# Reading the interface between a minibinder and a GIY-YIG protein

The starting design is a 65-residue minibinder that lays two helices against its target, a GIY-YIG domain-containing protein from the Bacteroidota/Chlorobiota group. All structures and binding effects here are predictions; none come from measurements.

Target sequence: MKKFYVYILTNINKTVLYTGFTDDIVRRIQEHKDKKYEGFTNFYNVNRLVYFETHITVEYAMKRENQLKKWNRSWKNNLINKLNPDWKDLSENFNKKLTDLEFLELLFKNLNNPNRDSRLHGNEPEI

Starting design: MEISEMSDSQLVDFYGEAMGKYARGEDEKKAARDMNEVERVVRKRRKEEREREAKRNFASGKLLQ

Folding the sequences together gives this model.
């Protein structure tokens, strides 16, 4: 089964954002961290994963990537802040042998929902 | 299809879609509930996997390290 990811990377100082898409987020981020790509992201060490979203087709992922590339910084910041207000590197502890369940567990540890009530800490949502 | 019936790969896809909806403010309450349910299902499956692995290692004489 094929998944498509649209993602946002930043540098350590959070001054630069890069938008991309991939069908293998774990491999792609590792390649960025290993500096396997020449150009902008390698030169400025833009390799910290701060946001991603999943799409079922390449067409939707490409359309979304193009949209995000055109967004101003404030809109991208708002998107990131919704689930990752501390701008944690979501790819910390990625490796190529992660199972799907292990991948999801890493996400649960790193993502925060600032409007979340007690339902993310235990029980069913109220109302 | 109930979230509890999804394959592990389907859970990744579904969670990623729910994350996107939550971040965009699309049906935010439902998106948050869906994310919570995926988390519950995943934690249960991971617990069961760890239990099966421990049992298999014990039966094979492997040391737990």
């Amino acid at each position: 089964m094929k998944k498509f990811y649209v993602y946002i990377l930043t540098n350590i100082n959070k001054t630069v954002l890069y938008t991309g898409f991939t069908d293998d987020i774990v491999r792609r981020i590792q390649e960025h961290k290993d500096k396997k790509y020449e150009g902008f992201t390698n030169f400025y060490n833009v390799n910290r994963l701060v946001y991603f979203e999943t799409h079922i087709t390449v067409e939707y992922a490409m359309k979304r990537e193009n949209q995000l590339k055109k967004w101003n910084r404030s809109w991208k910041n708002n998107l990131i802040n919704k689930l990752n207000p501390d701008w944690k590197d979501l790819s910390e502890n990625f490796n190529k042998k992660l199972t799907d369940l292990e991948f999801l567990e890493l996400l649960f540890k790193n993502l925060n929902n600032p409007n979340r009530d007690s339902r993310l800490h235990g029980n069913e949502p109220e109302i | 299809m109930e979230i509890s019936e999804m394959s592990d790969s389907q859970l990744v896809d579904f969670y990623g879609e729910a994350m996107g909806k939550y971040a965009r403010g699309e049906d935010e309450k439902k998106a948050a509930r869906d994310m919570n349910e995926v988390e519950r299902v995943v934690r249960k499956r991971r617990k069961e996997e760890r239990e099966r692995e421990a049992k298999r290692n014990f039966a094979s004489g492997k040391l737990l390290q």

On the binder's first helix, Val12, Tyr15, Met19 and Tyr22 cover a largely hydrophobic target surface that includes Phe52, Leu83, Leu104 and Phe108. The second helix rests on target Leu83, Leu101 and Phe108 and forms salt bridges with target Lys82 and Glu105.

Each design carries replacements in the binder and is compared with the reference, the best design so far, initially the starting one.

## 1. Arg24Phe + Met35His

Q: How does Arg24Phe + Met35His look for binding?

A: Very poor; predicted binding deteriorates sharply, with no reliable pose. In the reference, Arg24 pairs with target Glu53 while lying near the like-charged Arg64, and Met35 rests on target Leu83. Polar histidine may suit that leucine badly, but either replacement could be responsible.

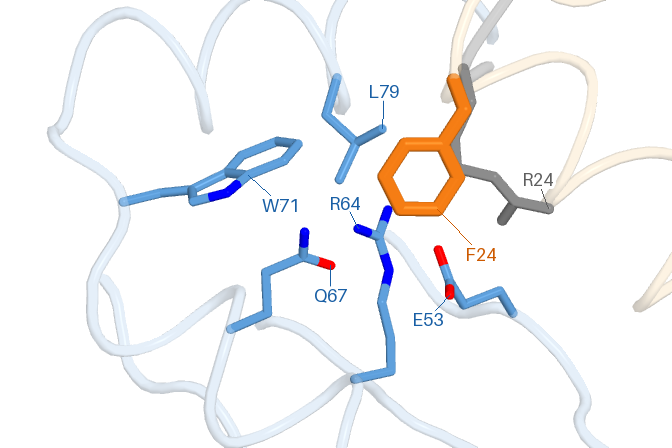
Arg24Phe, laid onto the reference pose near target Glu53, Arg64 and Trp71, with the old side chain gray, the new one orange and target residues blue. The close-ups each come from a single predicted structure, whose polar contacts are dashed; some don't hold up in repeat predictions, and the text doesn't count them.

## 2. Glu28Leu + Arg33Ser

Q: Is Glu28Leu + Arg33Ser deleterious to binding of the target?

A: No, it is predicted to be about neutral, and the reference stays. Leu28 gives up the salt bridge to target Lys82, and position 33 has no lasting contact before or after. That bridge seems dispensable, as solvent-exposed ones often are.

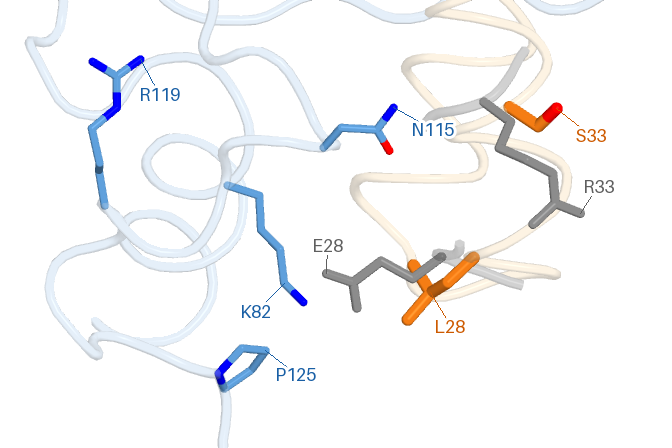
Glu28Leu + Arg33Ser, with target Lys82, Asn115 and Arg119.

## 3. Met19Lys + Tyr22Glu + Arg24Glu

Q: If the binder carried Met19Lys + Tyr22Glu + Arg24Glu, would its binding get stronger?

A: No, it is expected to weaken greatly, and the model cannot place it confidently. Met19 normally lies against target Phe52, Leu83 and Leu111, and Tyr22 against Lys82 and Leu83. Burying charges there is probably costly, and Glu24 could also repel target Glu53.

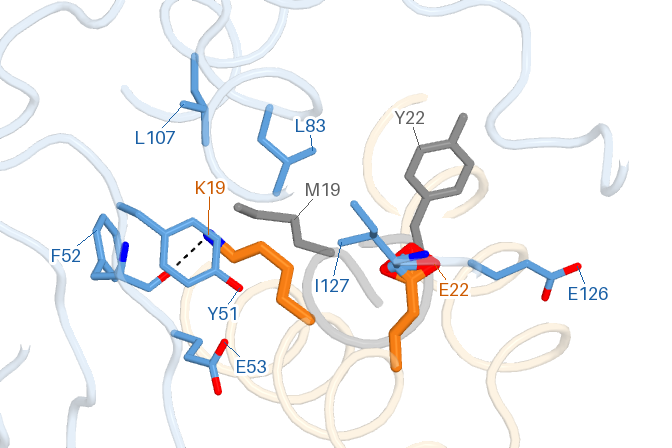
Met19Lys + Tyr22Glu, with target Phe52, Glu53 and Leu83.

## 4. Glu17His + Glu39Lys

Q: Does Glu17His + Glu39Lys affect how the binder binds the target?

A: It seems to: predicted binding improves, and this becomes the reference. Glu17 only grazed target Thr54 and Ile56, whereas His17 hydrogen-bonds with Thr54. Binder Gly16 gains a backbone bond to the same residue, and Ala23 reaches target Leu79. Lys39 rests on target Phe108, as glutamate did. Anchoring to the Thr54 strand plausibly helps, though neither replacement is tested alone.

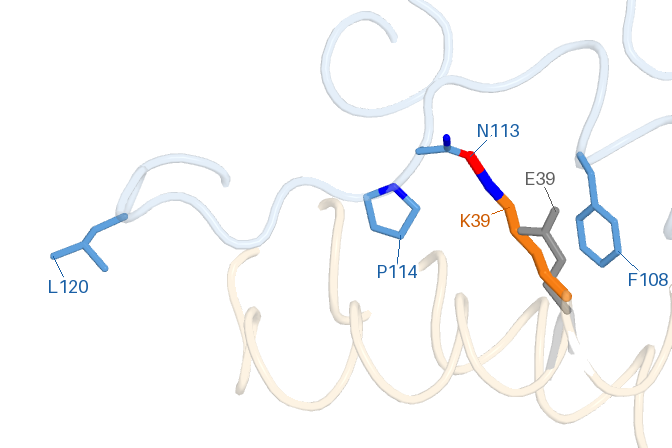
Glu39Lys, with target Phe108, Asn113 and Pro114.

## 5. Val12Ile + Tyr22Ala

Q: What does Val12Ile + Tyr22Ala do for binding?

A: Predicted binding falls steeply. Ile12 keeps target Asp100 and Leu104 but loses Phe103. Alanine is too short to replace the ring that covered target Lys82, Leu83 and Pro114. The pose shifts, separating binder Tyr15 from target Leu104 and binder Met19 from target Phe52, which suggests that one or both positions help seat the helix.

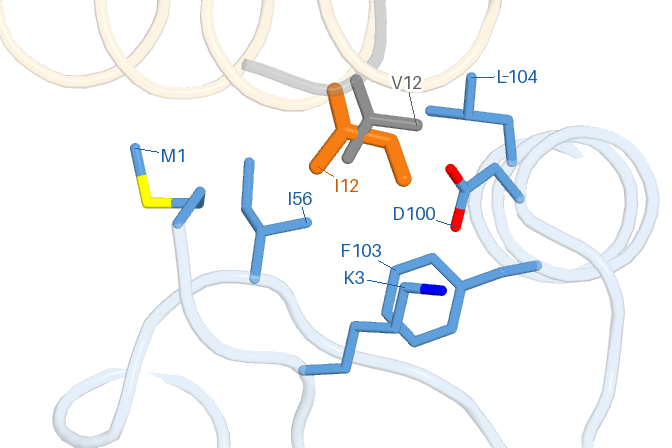
Val12Ile, with the old binder laid onto the new pose near target Asp100, Phe103 and Leu104.

## 6. Tyr15Leu + Gly16Ile + Glu28Lys

Q: Is Tyr15Leu + Gly16Ile + Glu28Lys harmful to binding?

A: Yes, severely so in the prediction, which finds no dependable pose. Tyr15 spanned target Leu104, Leu107 and Phe108, Gly16 lay against target Thr54, and Glu28 paired with target Lys82. A lost ring, crowding at the strand and charge repulsion could each contribute.

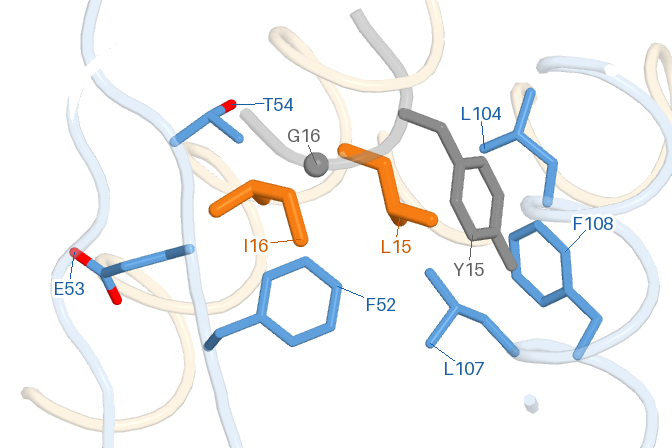
Tyr15Leu + Gly16Ile, with target Thr54, Leu104, Leu107 and Phe108.

## 7. Tyr15Asp + Glu26Met + Glu49Ser

Q: Would Tyr15Asp + Glu26Met + Glu49Ser strengthen binding?

A: No, modelled binding weakens instead. Asp15 retains target Leu104 but loses Leu107 and Phe108. Loop position 26 stays off the interface, and Ser49 drops only a glancing touch on target Leu101. Binder Gly16 and Arg24 also lose their links to target Thr54 and Glu53. A small charged group on a hydrophobic patch is the likeliest cause.

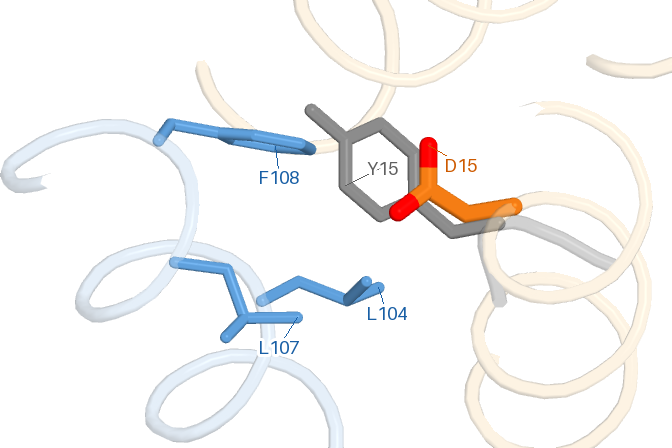
Tyr15Asp, with target Leu104, Leu107 and Phe108.

## 8. Ser9Tyr + Met35Glu

Q: Does Ser9Tyr + Met35Glu change how the binder binds?

A: It seems to: predicted binding is much weaker, and the pose is uncertain. Ser9 sat close enough to bond its backbone to target Asp100, so tyrosine may not fit. Glu35 would bring a charge to where methionine covered target Leu83 and Pro114.

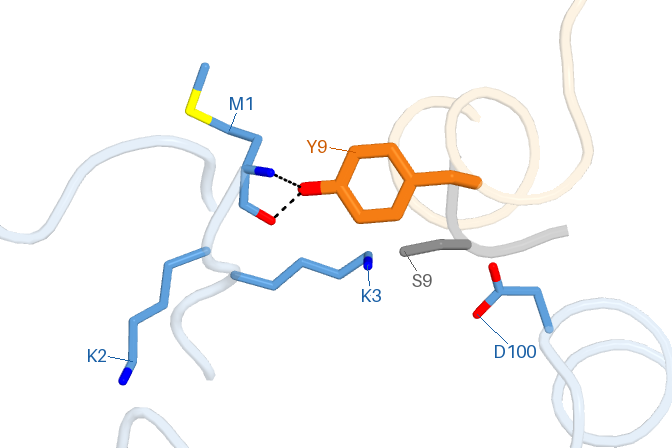
Ser9Tyr, with target Met1, Lys3 and Asp100.

## 9. Gly20Ala + Lys39Gln + Arg46Asp

Q: How does binding look with Gly20Ala + Lys39Gln + Arg46Asp?

A: Far poorer by prediction, with no trustworthy pose. Gly20 only brushed target Tyr51 and Glu53, and Lys39 lay on target Phe108. Arg46 covered target Leu101 and paired with Glu105. Aspartate would turn that attraction into repulsion, making it the leading suspect.

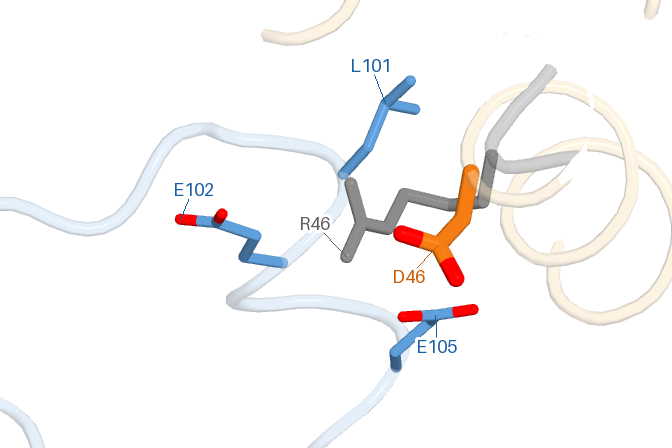
Arg46Asp, laid onto the reference pose near target Leu101, Glu102 and Glu105.

## 10. Gly20Met + Tyr22Phe + Arg24Met

Q: Is Gly20Met + Tyr22Phe + Arg24Met deleterious?

A: No; it is predicted to be advantageous, and becomes the reference. Met20 reaches target Glu53 and His55, while Phe22 keeps the tyrosine's contacts. Met24 leaves target Glu53 and Arg64 for Trp71 and Leu79, trading a salt bridge and a nearby like charge for hydrophobic contact. The added packing probably outweighs the losses, including binder Gly16's bond to target Thr54, though the credit cannot be divided.

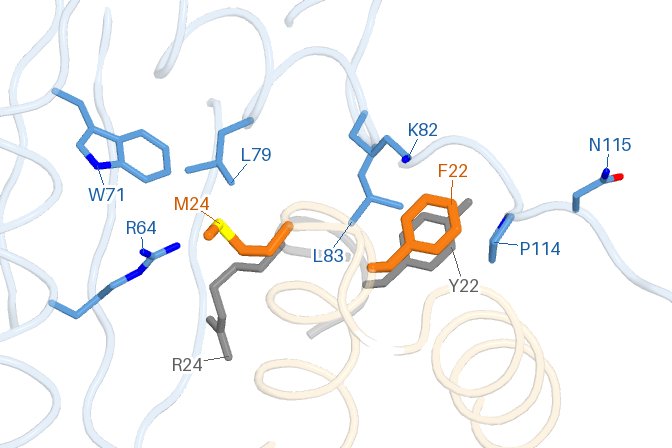
Tyr22Phe + Arg24Met, with target Trp71, Leu79, Lys82, Leu83 and Pro114.

## 11. Phe22Pro + Val38Tyr

Q: If the binder carried Phe22Pro + Val38Tyr, would it bind more strongly?

A: No, it is expected to bind far more weakly, and no convincing pose emerges. Proline removes the ring from target Lys82, Leu83 and Pro114 and tends to disrupt helices. Tyrosine may also be too large where Val38 just skimmed target Phe108.

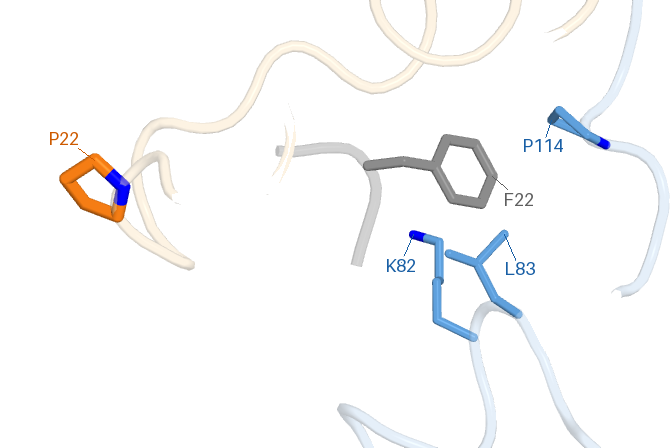
Phe22Pro, laid onto the reference pose near target Lys82, Leu83 and Pro114.

## 12. Asp8Asn + Ala32Leu

Q: Does Asp8Asn + Ala32Leu affect binding?

A: It seems to: computed binding drops sharply. Yet position 8 still touches target Leu101, and position 32 still touches target Pro114. Elsewhere, binder Asp13, Met24 and Met35 lose contacts with target Thr54, Leu79 and Pro114, respectively. Leu32 may prop the helices away, but the contacts give no clear explanation.

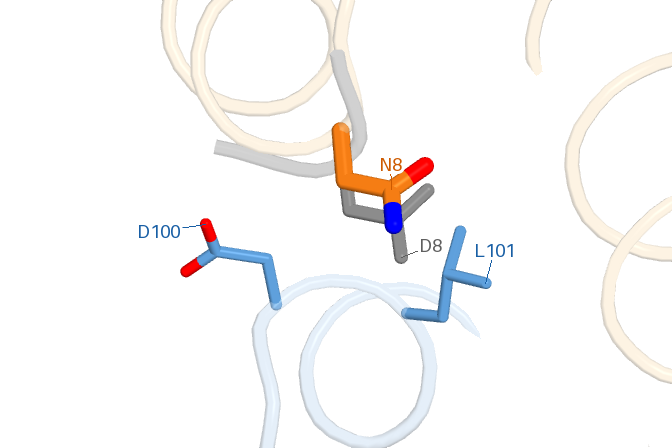
Asp8Asn, with target Asp100 and Leu101.

## 13. Leu11Gln + Phe22Leu

Q: What is the outlook for Leu11Gln + Phe22Leu?

A: Very poor; predicted binding deteriorates greatly, leaving the pose in doubt. Leu11 hardly met target Leu104, though it may support the binder's own fold. Leu22 stays hydrophobic but may not cover target Lys82, Leu83 and Pro114 as a flat ring does.

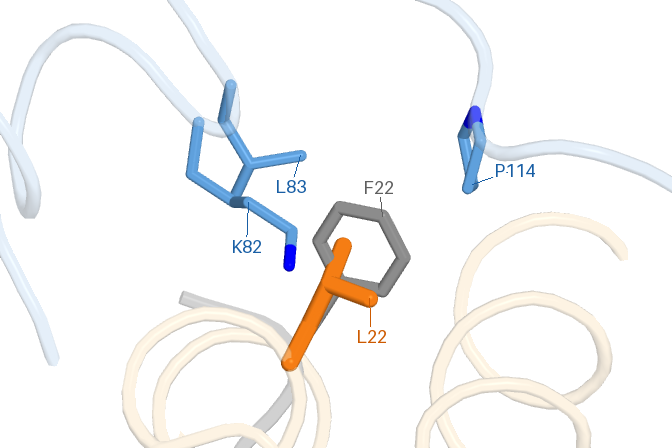
Phe22Leu, laid onto the reference pose near target Lys82, Leu83 and Pro114.

## 14. His17Asn + Met20Lys + Met35Ser

Q: Does His17Asn + Met20Lys + Met35Ser harm binding?

A: Yes, heavily, according to the model. Asn17 loses the bond to target Thr54, and Lys20 keeps target Glu53 but not His55. Ser35 leaves target Leu83 and only grazes Pro114. Neighbouring contacts rearrange, with binder Met19 coming off target Phe52. Thinner contact at all three sites probably adds up.

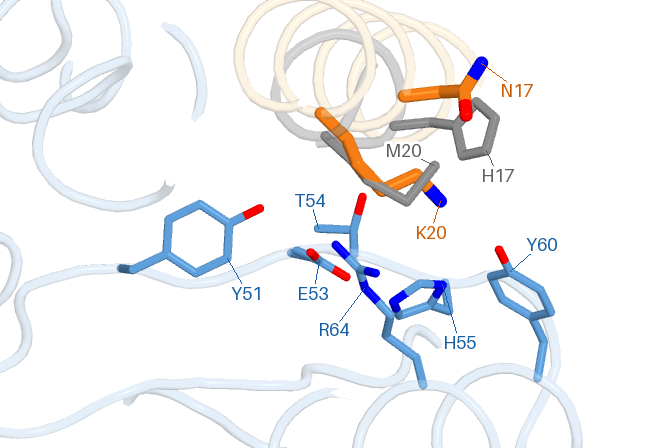
Met20Lys + His17Asn, with target Glu53, Thr54 and His55.

## 15. Asp8Met + Ser9Asp + Arg33Tyr

Q: Would binding get stronger with Asp8Met + Ser9Asp + Arg33Tyr?

A: No, the prediction is much weaker, without a credible pose. Asp8 lay on target Leu101, Ser9 bonded to target Lys3 and Asp100, and Arg33 pairs with target Asp117 in this reference. Placing Asp9 beside that acidic Asp100 may be the trouble, although it is not isolated.

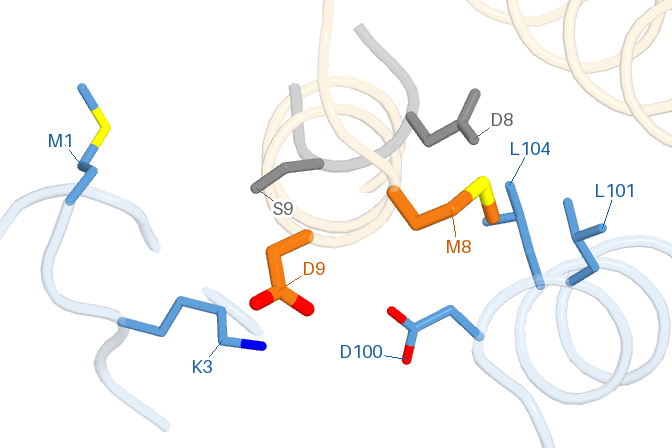
Ser9Asp + Asp8Met, with target Lys3, Asp100 and Leu101.

## 16. Asp13Phe + Lys29Ala

Q: Does Asp13Phe + Lys29Ala alter binding?

A: It seems to: predicted binding improves, giving a new reference. Phe13 keeps the aspartate's contact with target Lys3 and its backbone bond to Thr54, while spreading across Met1, Thr54, His55 and Ile56. Binder Ser9 and Gln10 also engage target Met1. Position 29 stays clear of the target, so the ring's broad packing is the probable source of the gain.

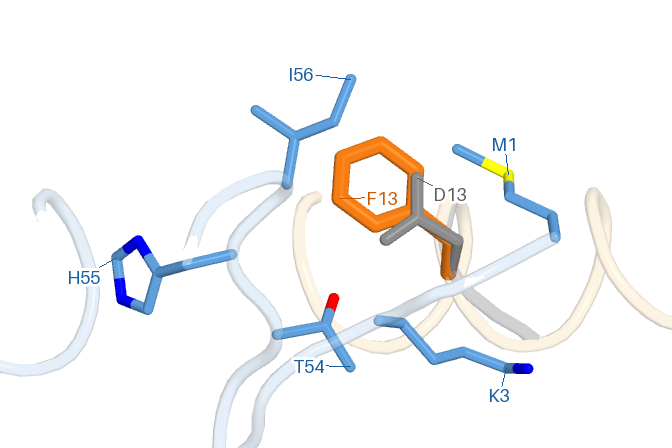
Asp13Phe, with target Met1, Lys3, Thr54, His55 and Ile56.

## 17. Asp8Tyr + Gly16Thr

Q: How does Asp8Tyr + Gly16Thr look for binding?

A: Very poor; modelled binding declines steeply. Tyr8 still rests on target Leu101, and Thr16 packs against and hydrogen-bonds to target Thr54, which glycine only brushed. Despite some new contacts elsewhere, binder Phe13 loses its bond to Thr54, and Ser9 and Gln10 lose theirs with target Met1. A side chain at 16 may wedge the helix off the strand.

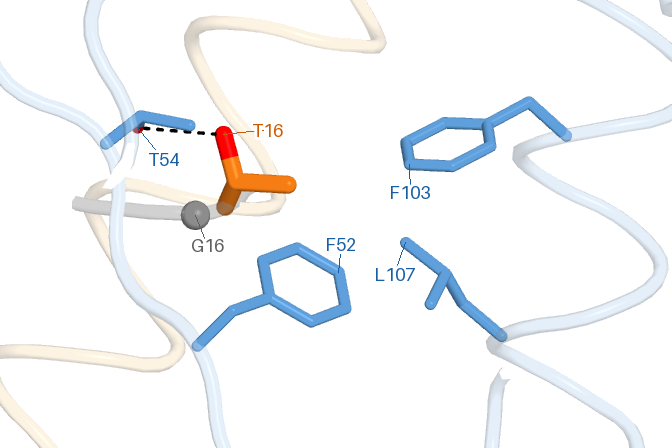
Gly16Thr, with target Phe52, Thr54, Phe103 and Leu107.

## 18. Gln10Glu + Lys39Gln

Q: Is Gln10Glu + Lys39Gln deleterious to binding?

A: No, it is predicted to be roughly neutral, so the reference stays. Glu10 still touches target Met1, and Gln39 still lies on target Phe108. Glutamate, lysine and glutamine all make that contact at 39, suggesting that the side chain's carbon stem matters more than its charge.

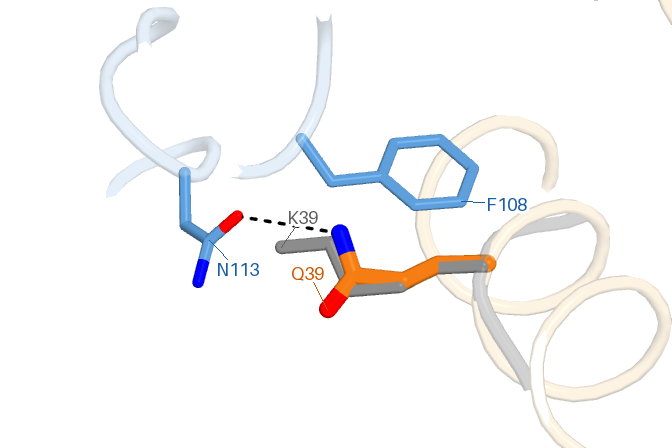
Lys39Gln, with target Phe108 and Asn113.

## The best design

Design 16 is the best overall, with a confidently modelled interface and far better predicted binding than the start. It carries Asp13Phe + Glu17His + Gly20Met + Tyr22Phe + Arg24Met + Lys29Ala + Glu39Lys.

Final sequence: MEISEMSDSQLVFFYGHAMMKFAMGEDEAKAARDMNEVKRVVRKRRKEEREREAKRNFASGKLLQ

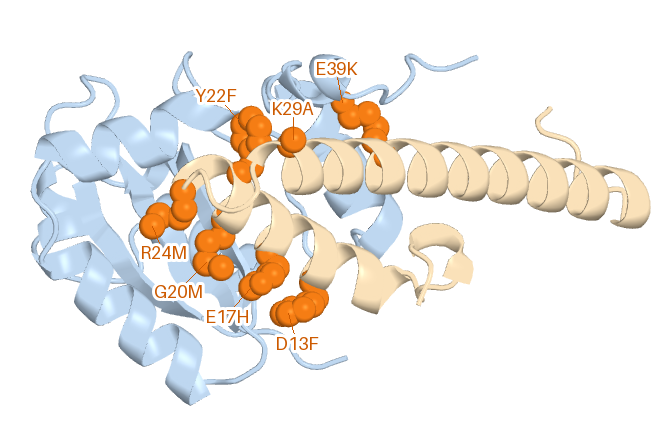
The whole final complex, with the target pale blue, the binder pale orange and side chains that differ from the start as orange spheres.

## What this target wants

The predictions favor a broad hydrophobic face on the binder's first helix, although grouped replacements leave each position's share an inference. Aromatic rings suit position 13 by target Met1 and Ile56, position 15 by target Leu107 and Phe108, and position 22 by target Leu83 and Pro114. Val12 and methionines at 19, 20 and 24 complete that face, while His17 bonds to target Thr54.

On the second helix, the favored designs keep Met35 on target Leu83, Val42 among target Leu101, Leu104 and Phe108, and Arg46 paired with target Glu105. Binder positions 10, 29 and 39 appear more tolerant, and the salt bridge from 28 seems optional.

The predictions argue against charges at binder positions 15, 19 and 22, polar residues at 35, acid at 46, and loss of the ring at 22. They also favor keeping Asp8, along with the small Ser9, Gly16 and Ala32, where extra bulk may push the rest of the interface out of place.